# Nanobody designs against a Campylobacter SelT/selW/selH selenoprotein

Target, the Campylobacter SelT/selW/selH selenoprotein (possibly one domain of it): MQIKISYCNVCPKITAESLNLEAELKKNFPSAKISREAGEKGSFVVNADGKVVYDYNSFERPRFPEKGEIVTTIKKDFNL

Starting nanobody, numbered sequentially along the chain: QVQLQESGGGLVQPGGSLRLSCAASGFIPNIAVMSWVRQAPGKGLEVVSDIFLREDKTYYADSVRGRFTISRDNAKNTLYLQMNSLKPEDTAVYYCAKDAHYADDDIFLYRGPGTQVTVSS

Predicted structure:
């Protein structure tokens, strides 16, 4: 499984949240290839095997994921 | 080092208008989510409006939607709140805040001292 975090690398808060998420995903998916890459300004998007599983800007009021939210979404979407 | 200073509050009659300003320093405002938050007498904090990093993404509380407009001038490092059709219920101290999300800790860390808005006959 390949998980990519595309994030605004000039945005301090978004950058910090991308690091927190990377650590959580490595802990919960130790066999996955997990990476962070620079994205568009204001972006925070998580892609698992080509599927977008989180997009910060998709909400009416943008928010960061809760602890465990993305792990739960990936497990459901990929029947894990 | 982050400093936020609100101004433009005052006493206004119902139906009137005010424009609040927030002077920002110590950070680059266009890479932070900026917010207006208010506290009415005897009430908790209410997020009134946010302006996000994507240019056209704003949020308004239902109580102010259609009456208030958030904006920023990045050249002046200044956030604004245009308040029209003011009601007595809008009476509050108004704060500007940096990176305020619904996790309240960020609001407490980076906000100004506030400006009083009073809507009364």
């Amino acid at each position: 499984m390949q998980i990519k975090i595309s994030y605004c690398n000039v945005c301090p808060k978004i950058t910090a949240e991308s690091l927190n998420l990377e650590a959580e995903l490595k802990k919960n998916f130790p066999s996955a290839k997990i990476s962070r890459e620079a994205g568009e300004k204001g972006s925070f998007v998580v892609n698992a095997d080509g599927k977008v599983v989180y997009d910060y800007n998709s909400f009416e009021r943008p928010r960061f994921p809760e602890k465990g939210e993305i792990v739960t979404t990936i497990k459901k979407d990929f029947n894990l | 080092q982050v400093q936020l200073q609100e101004s433009g509050g005052g006493l206004v009659q119902p139906g009137g208008s005010l424009r609040l300003s927030c002077a920002a320093s110590g950070f680059i405002p266009n890479i932070a989510v900026m917010s207006w938050v208010r506290q009415a007498p005897g009430k908790g904090l209410e997020v009134v409006s946010d302006i996000f990093l994507r240019e056209d993404k704003t949020y308004y509380a239902d109580s102010v939607r259609g009456r208030f407009t958030i904006s920023r001038d990045n050249a002046k490092n200044t956030l604004y709140l245009q308040m029209n059709s003011l009601k007595p219920e809008d009476t509050a101290v108004y704060y500007c805040a940096k990176d305020a999300h619904y996790a309240d800790d960020d609001i407490f860390l980076y906000r100004g001292p506030g400006t009083q808005v009073t809507v009364s006959s």

The structures here are computed, and every binding outcome is inferred from them rather than measured.

## CDR1 and CDR2 around target Pro12 and Gly42

Design 1 makes two substitutions in the binder's CDR1, Asn30Glu and Ala32Tyr. Asn30 has a backbone hydrogen bond with target Lys41, while Ala32 has no consistent contact. Predicted affinity is higher, and this design becomes the parent for further substitutions. Glu30 forms a salt bridge with target Lys41, and Tyr32 lies against target Pro12. Elsewhere, binder Leu53 reaches target Ile14 and binder Tyr102 leaves target Arg61. The charge pair, the ring against proline, or both could account for the gain.

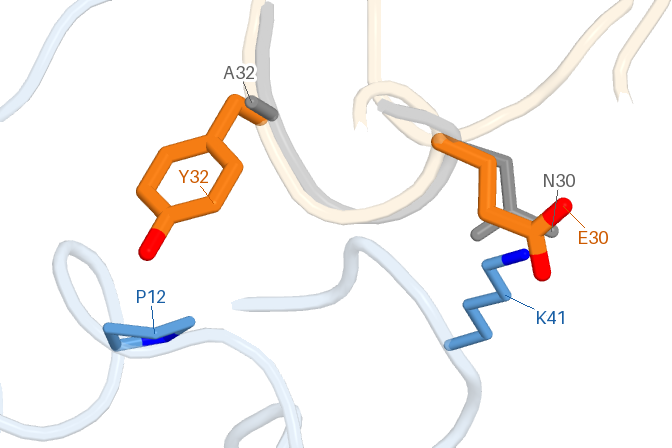
Asn30Glu and Ala32Tyr beside target Pro12 and Lys41, with old side chains gray, new ones orange and target residues blue. Throughout, dashed lines are the polar contacts of just the one model drawn; the text follows the consensus of the predictions, so the two can differ.

Design 2 combines Leu53Tyr in CDR2 with Asp99Glu in CDR3. In the parent, Leu53 rests on target Cys11, Ile14 and Gly42, and Asp99 has no lasting partner. The design is predicted to bind much more tightly and becomes the parent. Tyr53 keeps the leucine's contacts and adds target Tyr56, while Glu99 only grazes target Lys13. Binder Ile31 also gains target Cys11, and binder Phe52 gains target Tyr56. A better-filled aromatic cluster is a plausible reason, although neither substitution is tested alone.

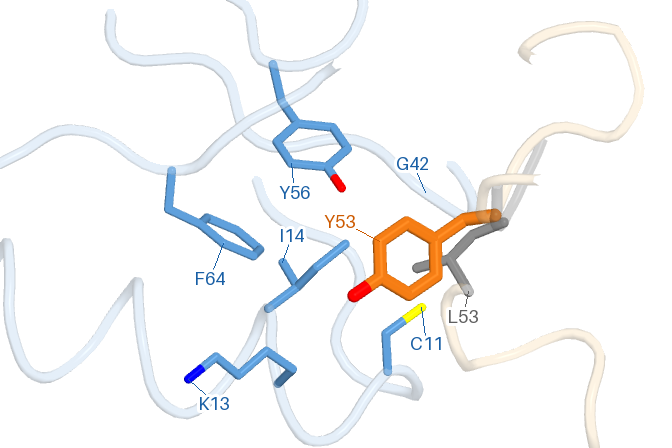
Leu53Tyr among target Cys11, Lys13, Ile14, Gly42, Tyr56 and Phe64.

Design 3 makes Arg54Asn in CDR2, where the arginine lies against target Asn57. The substitution is computed to be unfavorable and is dropped. Asn54 hardly reaches target Asn57, which suggests that the shorter side chain cannot preserve the packing.

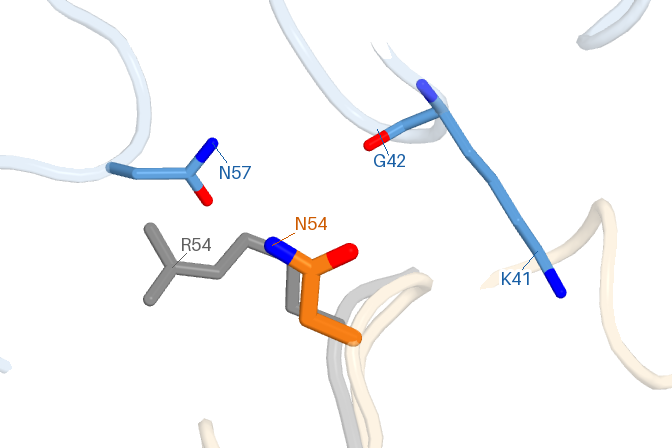
Arg54Asn with target Lys41, Gly42 and Asn57.

## CDR3 position 101 and its surroundings

Design 4 pairs Val33Met in CDR1 with His101Trp in CDR3. Val33 lightly touches target Tyr56, and His101 skims target Arg61 and Pro62. The calculation strongly disfavors the pair, so the parent stays. Met33 brushes target Arg61, Trp101 settles against target Lys13, Tyr56 and Phe64, and binder Tyr59 picks up target Glu60. However, binder Ile31, Phe52 and Arg54 lose target Cys11, Tyr56 and Asn57, respectively. The larger side chains may make their contacts at the expense of more useful ones.

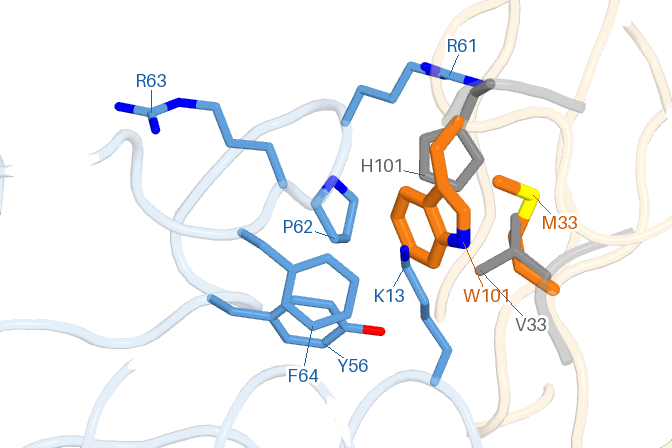
His101Trp and Val33Met with target Lys13, Tyr56, Arg61, Pro62, Arg63 and Phe64.

Design 5 makes His101Asp alone, again replacing the histidine that skims target Arg61 and Pro62. Predicted affinity is higher, and this is the new parent. Asp101 sits against target Pro12. Binder Glu99 now packs against target Lys13, binder Tyr102 forms a backbone hydrogen bond with that lysine, and binder Lys57 gains packing with target Asn57. A small acidic residue may let CDR3 settle beside the positively charged lysine, though no salt bridge appears.

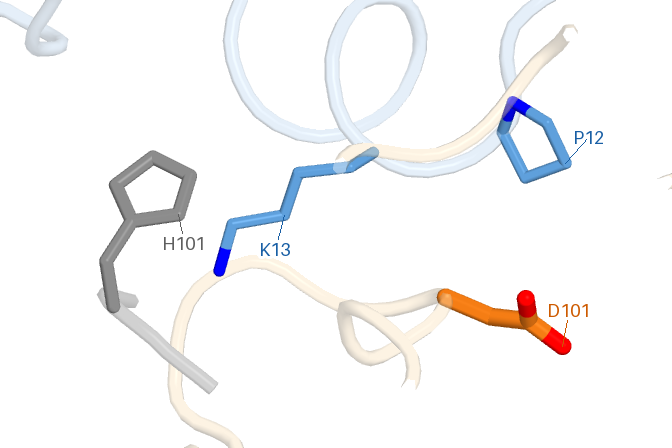
His101Asp with target Pro12 and Lys13, the old binder overlaid on the new pose.

## CDR1 beside the target's Val10 loop

Design 6 carries Ile28Thr and Ile31Phe. Ile28 makes no regular contact, whereas Ile31 covers target Val10, Cys11 and Pro12. Predicted affinity is about the same, and the parent is kept. Thr28 stays off the target, and Phe31 retains target Val10 and Cys11 while trading Pro12 for Lys41, perhaps an even exchange. Binder Lys57 loses its packing with target Asn57 at no evident cost.

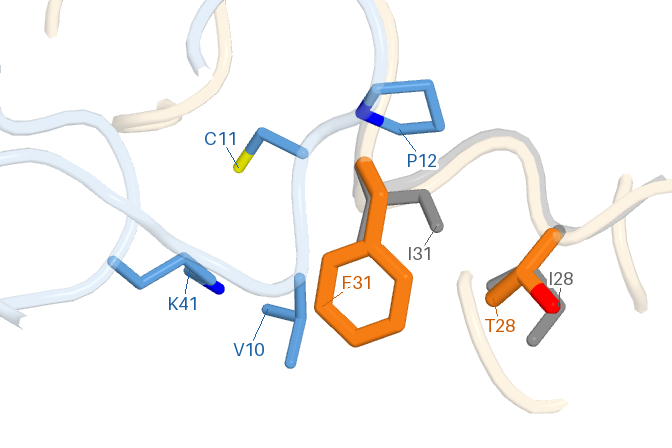
Ile31Phe and Ile28Thr with target Val10, Cys11, Pro12 and Lys41.

Design 7 makes Pro29Phe at a CDR1 position with no stable target contact. It is predicted to bind more weakly and is set aside. Phe29 finds no partner either, so contacts do not explain the result. Proline restricts the backbone and might help shape this loop.

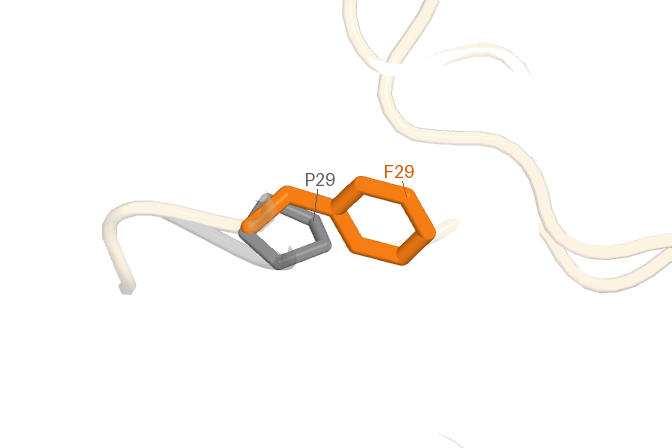
Pro29Phe, with no target residue near enough to be drawn.

Design 8 joins Pro29Phe to Ile31Phe, replacing the noncontacting proline and the isoleucine on target Val10, Cys11 and Pro12. The pair is computed to be roughly neutral and is not adopted. Phe29 remains off the interface, and Phe31 meets target Val10 and Lys41. The penalty of Pro29Phe alone does not recur, so any role of the proline in loop shape seems to depend on its neighbors.

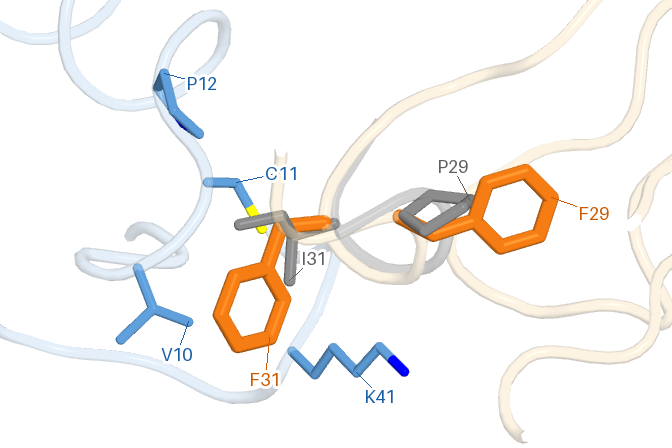
Ile31Phe and Pro29Phe with target Val10, Cys11, Pro12 and Lys41.

Design 9 isolates Ile31Phe, at the same patch of target Val10, Cys11 and Pro12. The calculation has no clear preference, and Ile31 stays. Phe31 holds only target Val10, binder Asp104 comes near the like charge of target Glu17, and binder Lys57 stops packing with target Asn57. Position 31 appears to accept either hydrophobic side chain despite the differing contacts.

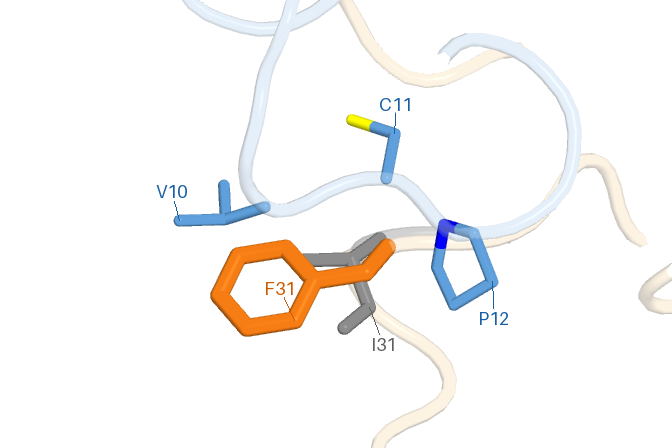
Ile31Phe with target Val10, Cys11 and Pro12.

## The CDR2 aromatics and the flanking loops

Design 10 makes Glu30Asp in CDR1 and Tyr53Phe in CDR2. In this parent Glu30 leans on target Lys41, and Tyr53 contacts target Cys11, Ile14, Gly42 and Tyr56. Predicted affinity is much lower, and neither substitution is kept. Asp30 forms a salt bridge with target Lys41, and Phe53 retains all the tyrosine's partners. Binder Lys57 loses its packing with target Asn57, but neutral designs lose that too. The contacts leave the drop unexplained; the missing hydroxyl or the shorter acid could be responsible.

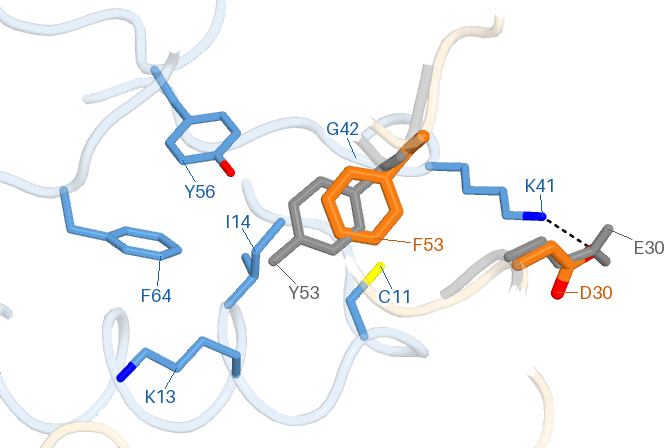
Tyr53Phe and Glu30Asp with target Cys11, Lys13, Ile14, Lys41, Gly42, Tyr56 and Phe64.

Design 11 combines Ile31Phe with Leu109Ala in CDR3. Ile31 lies on target Val10, Cys11 and Pro12, and Leu109 has no persistent contact. Predicted affinity hardly moves, leaving the parent in place. Phe31 touches target Val10 and Lys41, Ala109 stays clear of the target, and binder Lys57 again loses packing with target Asn57. Since Ile31Phe alone is also neutral, the leucine seems to contribute little.

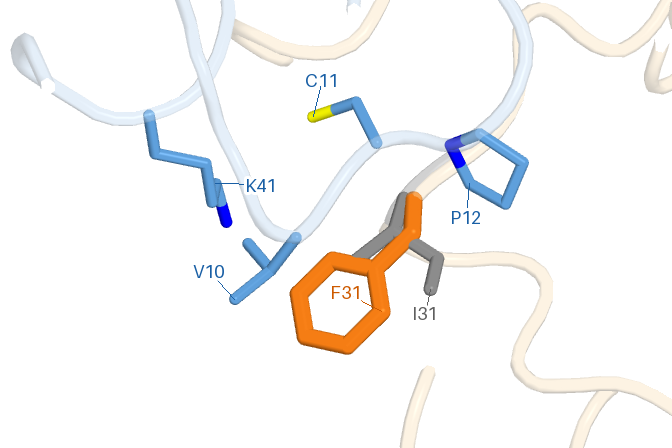
Ile31Phe with target Val10, Cys11, Pro12 and Lys41.

Design 12 introduces Phe52Met in CDR2 and Asp101Trp in CDR3. Phe52 rests on target Tyr56 and Pro62, and Asp101 on target Pro12. The combination is computed to be highly unfavorable and is discarded. Met52 keeps only target Pro62, which Trp101 just grazes, and binder Tyr102 loses its backbone hydrogen bond with target Lys13. Both lost aromatic packing and a disturbed CDR3 may contribute. As in design 4, tryptophan at 101 accompanies a large drop without being isolated as its cause.

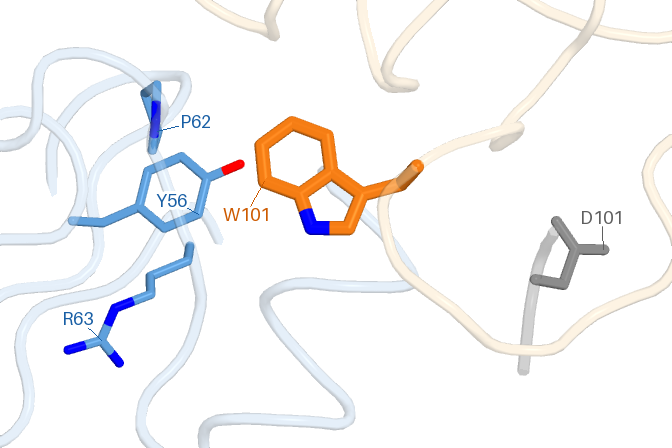
Asp101Trp with target Tyr56, Pro62 and Arg63, the old binder overlaid on the new pose.

Design 13 tests Ile28Thr alone, where the CDR1 isoleucine does not steadily engage the target. It is predicted to bind about as tightly as the parent, which is retained. Thr28 also lacks a partner, and only the packing of binder Lys57 with target Asn57 disappears. This fits a position outside the interface.

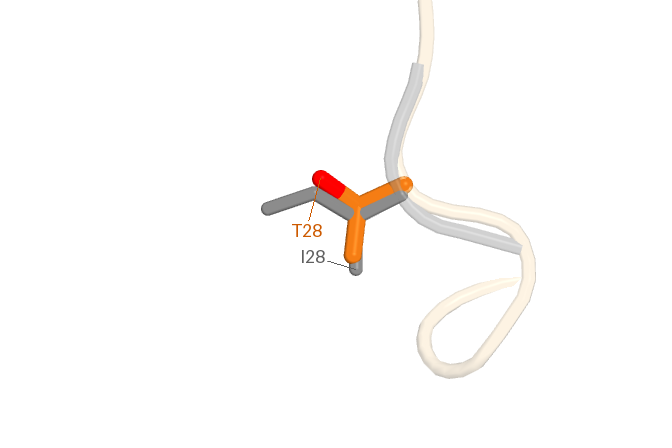
Ile28Thr, with no target residue within drawing distance.

## CDR3 at target Lys13 and CDR2 at target Pro62

Design 14 makes Ala103Gly in CDR3, removing a methyl group from a residue that sits on Ala16 and Glu17 of a target helix. Predicted affinity is essentially unchanged, and Ala103 stays. Gly103 only brushes target Lys13. Binder Tyr102 loses its hydrogen bond with that lysine and binder Lys57 its packing with target Asn57, while binder Phe52 gains target Arg61. The lost contacts may be minor, or the new one may offset them.

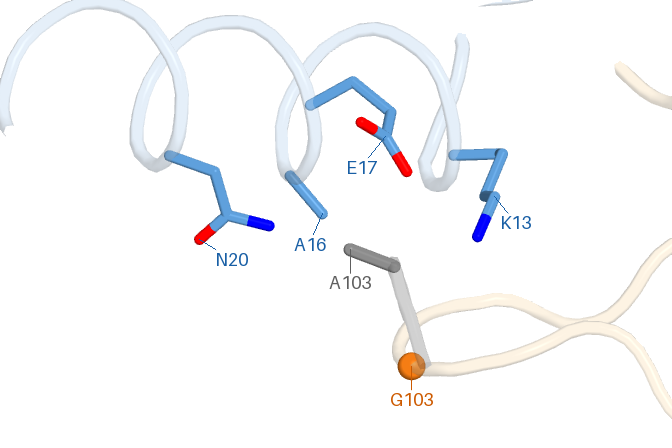
Ala103Gly with target Lys13, Ala16, Glu17 and Asn20.

Design 15 changes CDR2 with Tyr53Ser and Lys57Val. Tyr53 contacts target Cys11, Ile14, Gly42 and Tyr56. Binder Lys57 hydrogen bonds to the backbone of target Asn57 and Phe59 and lies against target Asn57 and Pro62. The design is predicted to bind far more weakly, so the parent stands. Ser53 makes only glancing contact with target Cys11, Lys41 and Gly42, and Val57 keeps just target Pro62. Serine cannot fill the ring's space and valine's side chain cannot donate hydrogen bonds, so either loss could explain the drop.

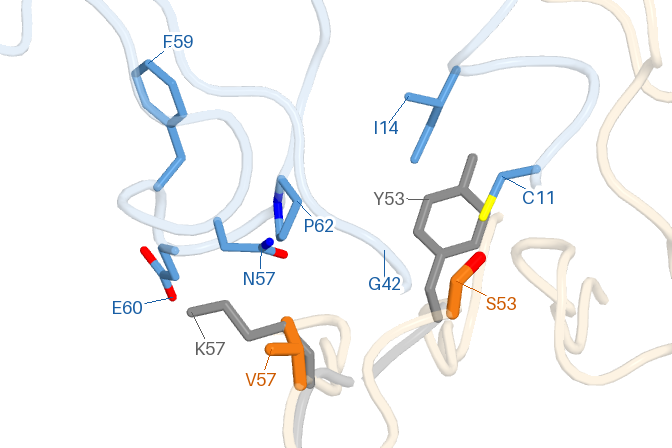
Tyr53Ser and Lys57Val with target Cys11, Ile14, Gly42, Asn57, Phe59, Glu60 and Pro62.

Design 16 makes Glu99Tyr in CDR3, where the glutamate lies against target Lys13. This substitution is strongly disfavored by the calculation and is not carried forward. Tyr99 only skims target Arg61. Binder Asp101 leaves target Pro12, binder Tyr102 loses its hydrogen bond with target Lys13, and binder Lys57 loses packing with target Asn57. A bulky neutral ring in place of an acid probably unseats CDR3 from the lysine.

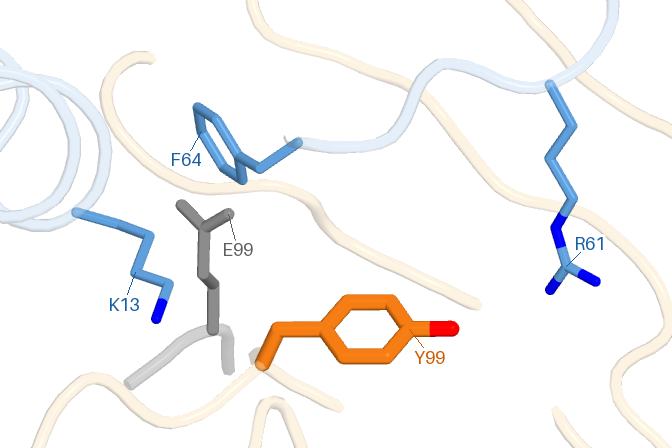
Glu99Tyr with target Lys13, Arg61 and Phe64.

Design 17 pairs Phe52Ile with Tyr59Phe in CDR2. Phe52 contacts target Tyr56 and Pro62, and binder Tyr59 lies along target Arg61. Predicted affinity is far lower, and the parent is kept. Ile52 holds target Pro62 but not Tyr56, while binder Phe59 still meets target Arg61. Binder Ile31 and Lys57 lose packing with target Cys11 and Asn57, respectively. Together with design 12, this points toward the ring at 52, although the hydroxyl at 59 may matter too.

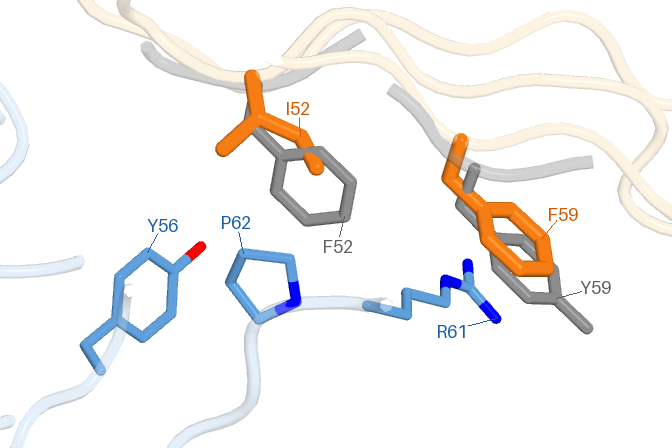
Phe52Ile and Tyr59Phe with target Tyr56, Arg61 and Pro62.

## The whole interface

Design 5 is the best overall, with much higher predicted affinity than the starting nanobody. It carries Asn30Glu, Ala32Tyr, Leu53Tyr, Asp99Glu and His101Asp.

Its sequence: QVQLQESGGGLVQPGGSLRLSCAASGFIPEIYVMSWVRQAPGKGLEVVSDIFYREDKTYYADSVRGRFTISRDNAKNTLYLQMNSLKPEDTAVYYCAKEADYADDDIFLYRGPGTQVTVSS

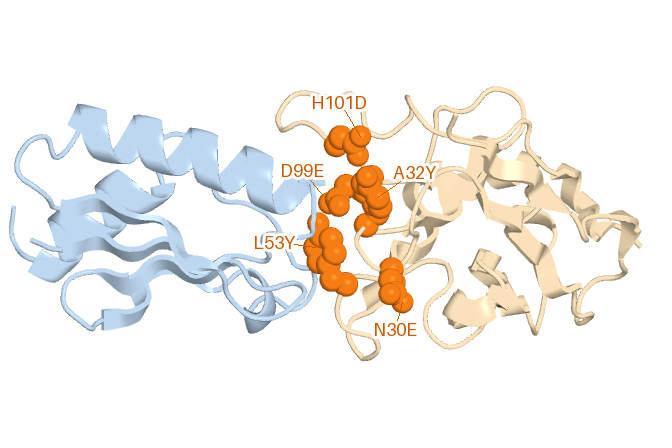
The final complex, with the target pale blue, the binder pale orange and side chains that differ from the start as orange spheres.

The predictions favor an aromatic CDR2, with binder Phe52 on target Tyr56 and Pro62, and binder Tyr53 spanning target Cys11, Ile14, Gly42 and Tyr56. The evidence for each ring comes from paired substitutions. Beside them, long basic side chains appear useful: binder Arg54 reaches target Asn57, and binder Lys57 hydrogen bonds to the target backbone. Target Arg61 is met by binder Tyr59 and by a salt bridge from binder Asp50, which is never varied.

In CDR3, the calculation favors acids near target Pro12 and Lys13, with single substitutions supporting Glu99 over tyrosine and Asp101 over histidine. In CDR1 it favors Glu30 and Tyr32 together, facing target Lys41 and Pro12, and accepts isoleucine or phenylalanine at 31. The substitutions tried at binder positions 28, 103 and 109 make little predicted difference.

The predictions argue against bulky aromatics at binder positions 99 and 101, removing the rings at 52 and 53, shortening 54 or 57, and Pro29Phe on its own. Even the conservative pair Glu30Asp and Tyr53Phe is strongly disfavored, so keeping the same contact partners does not guarantee the same predicted affinity.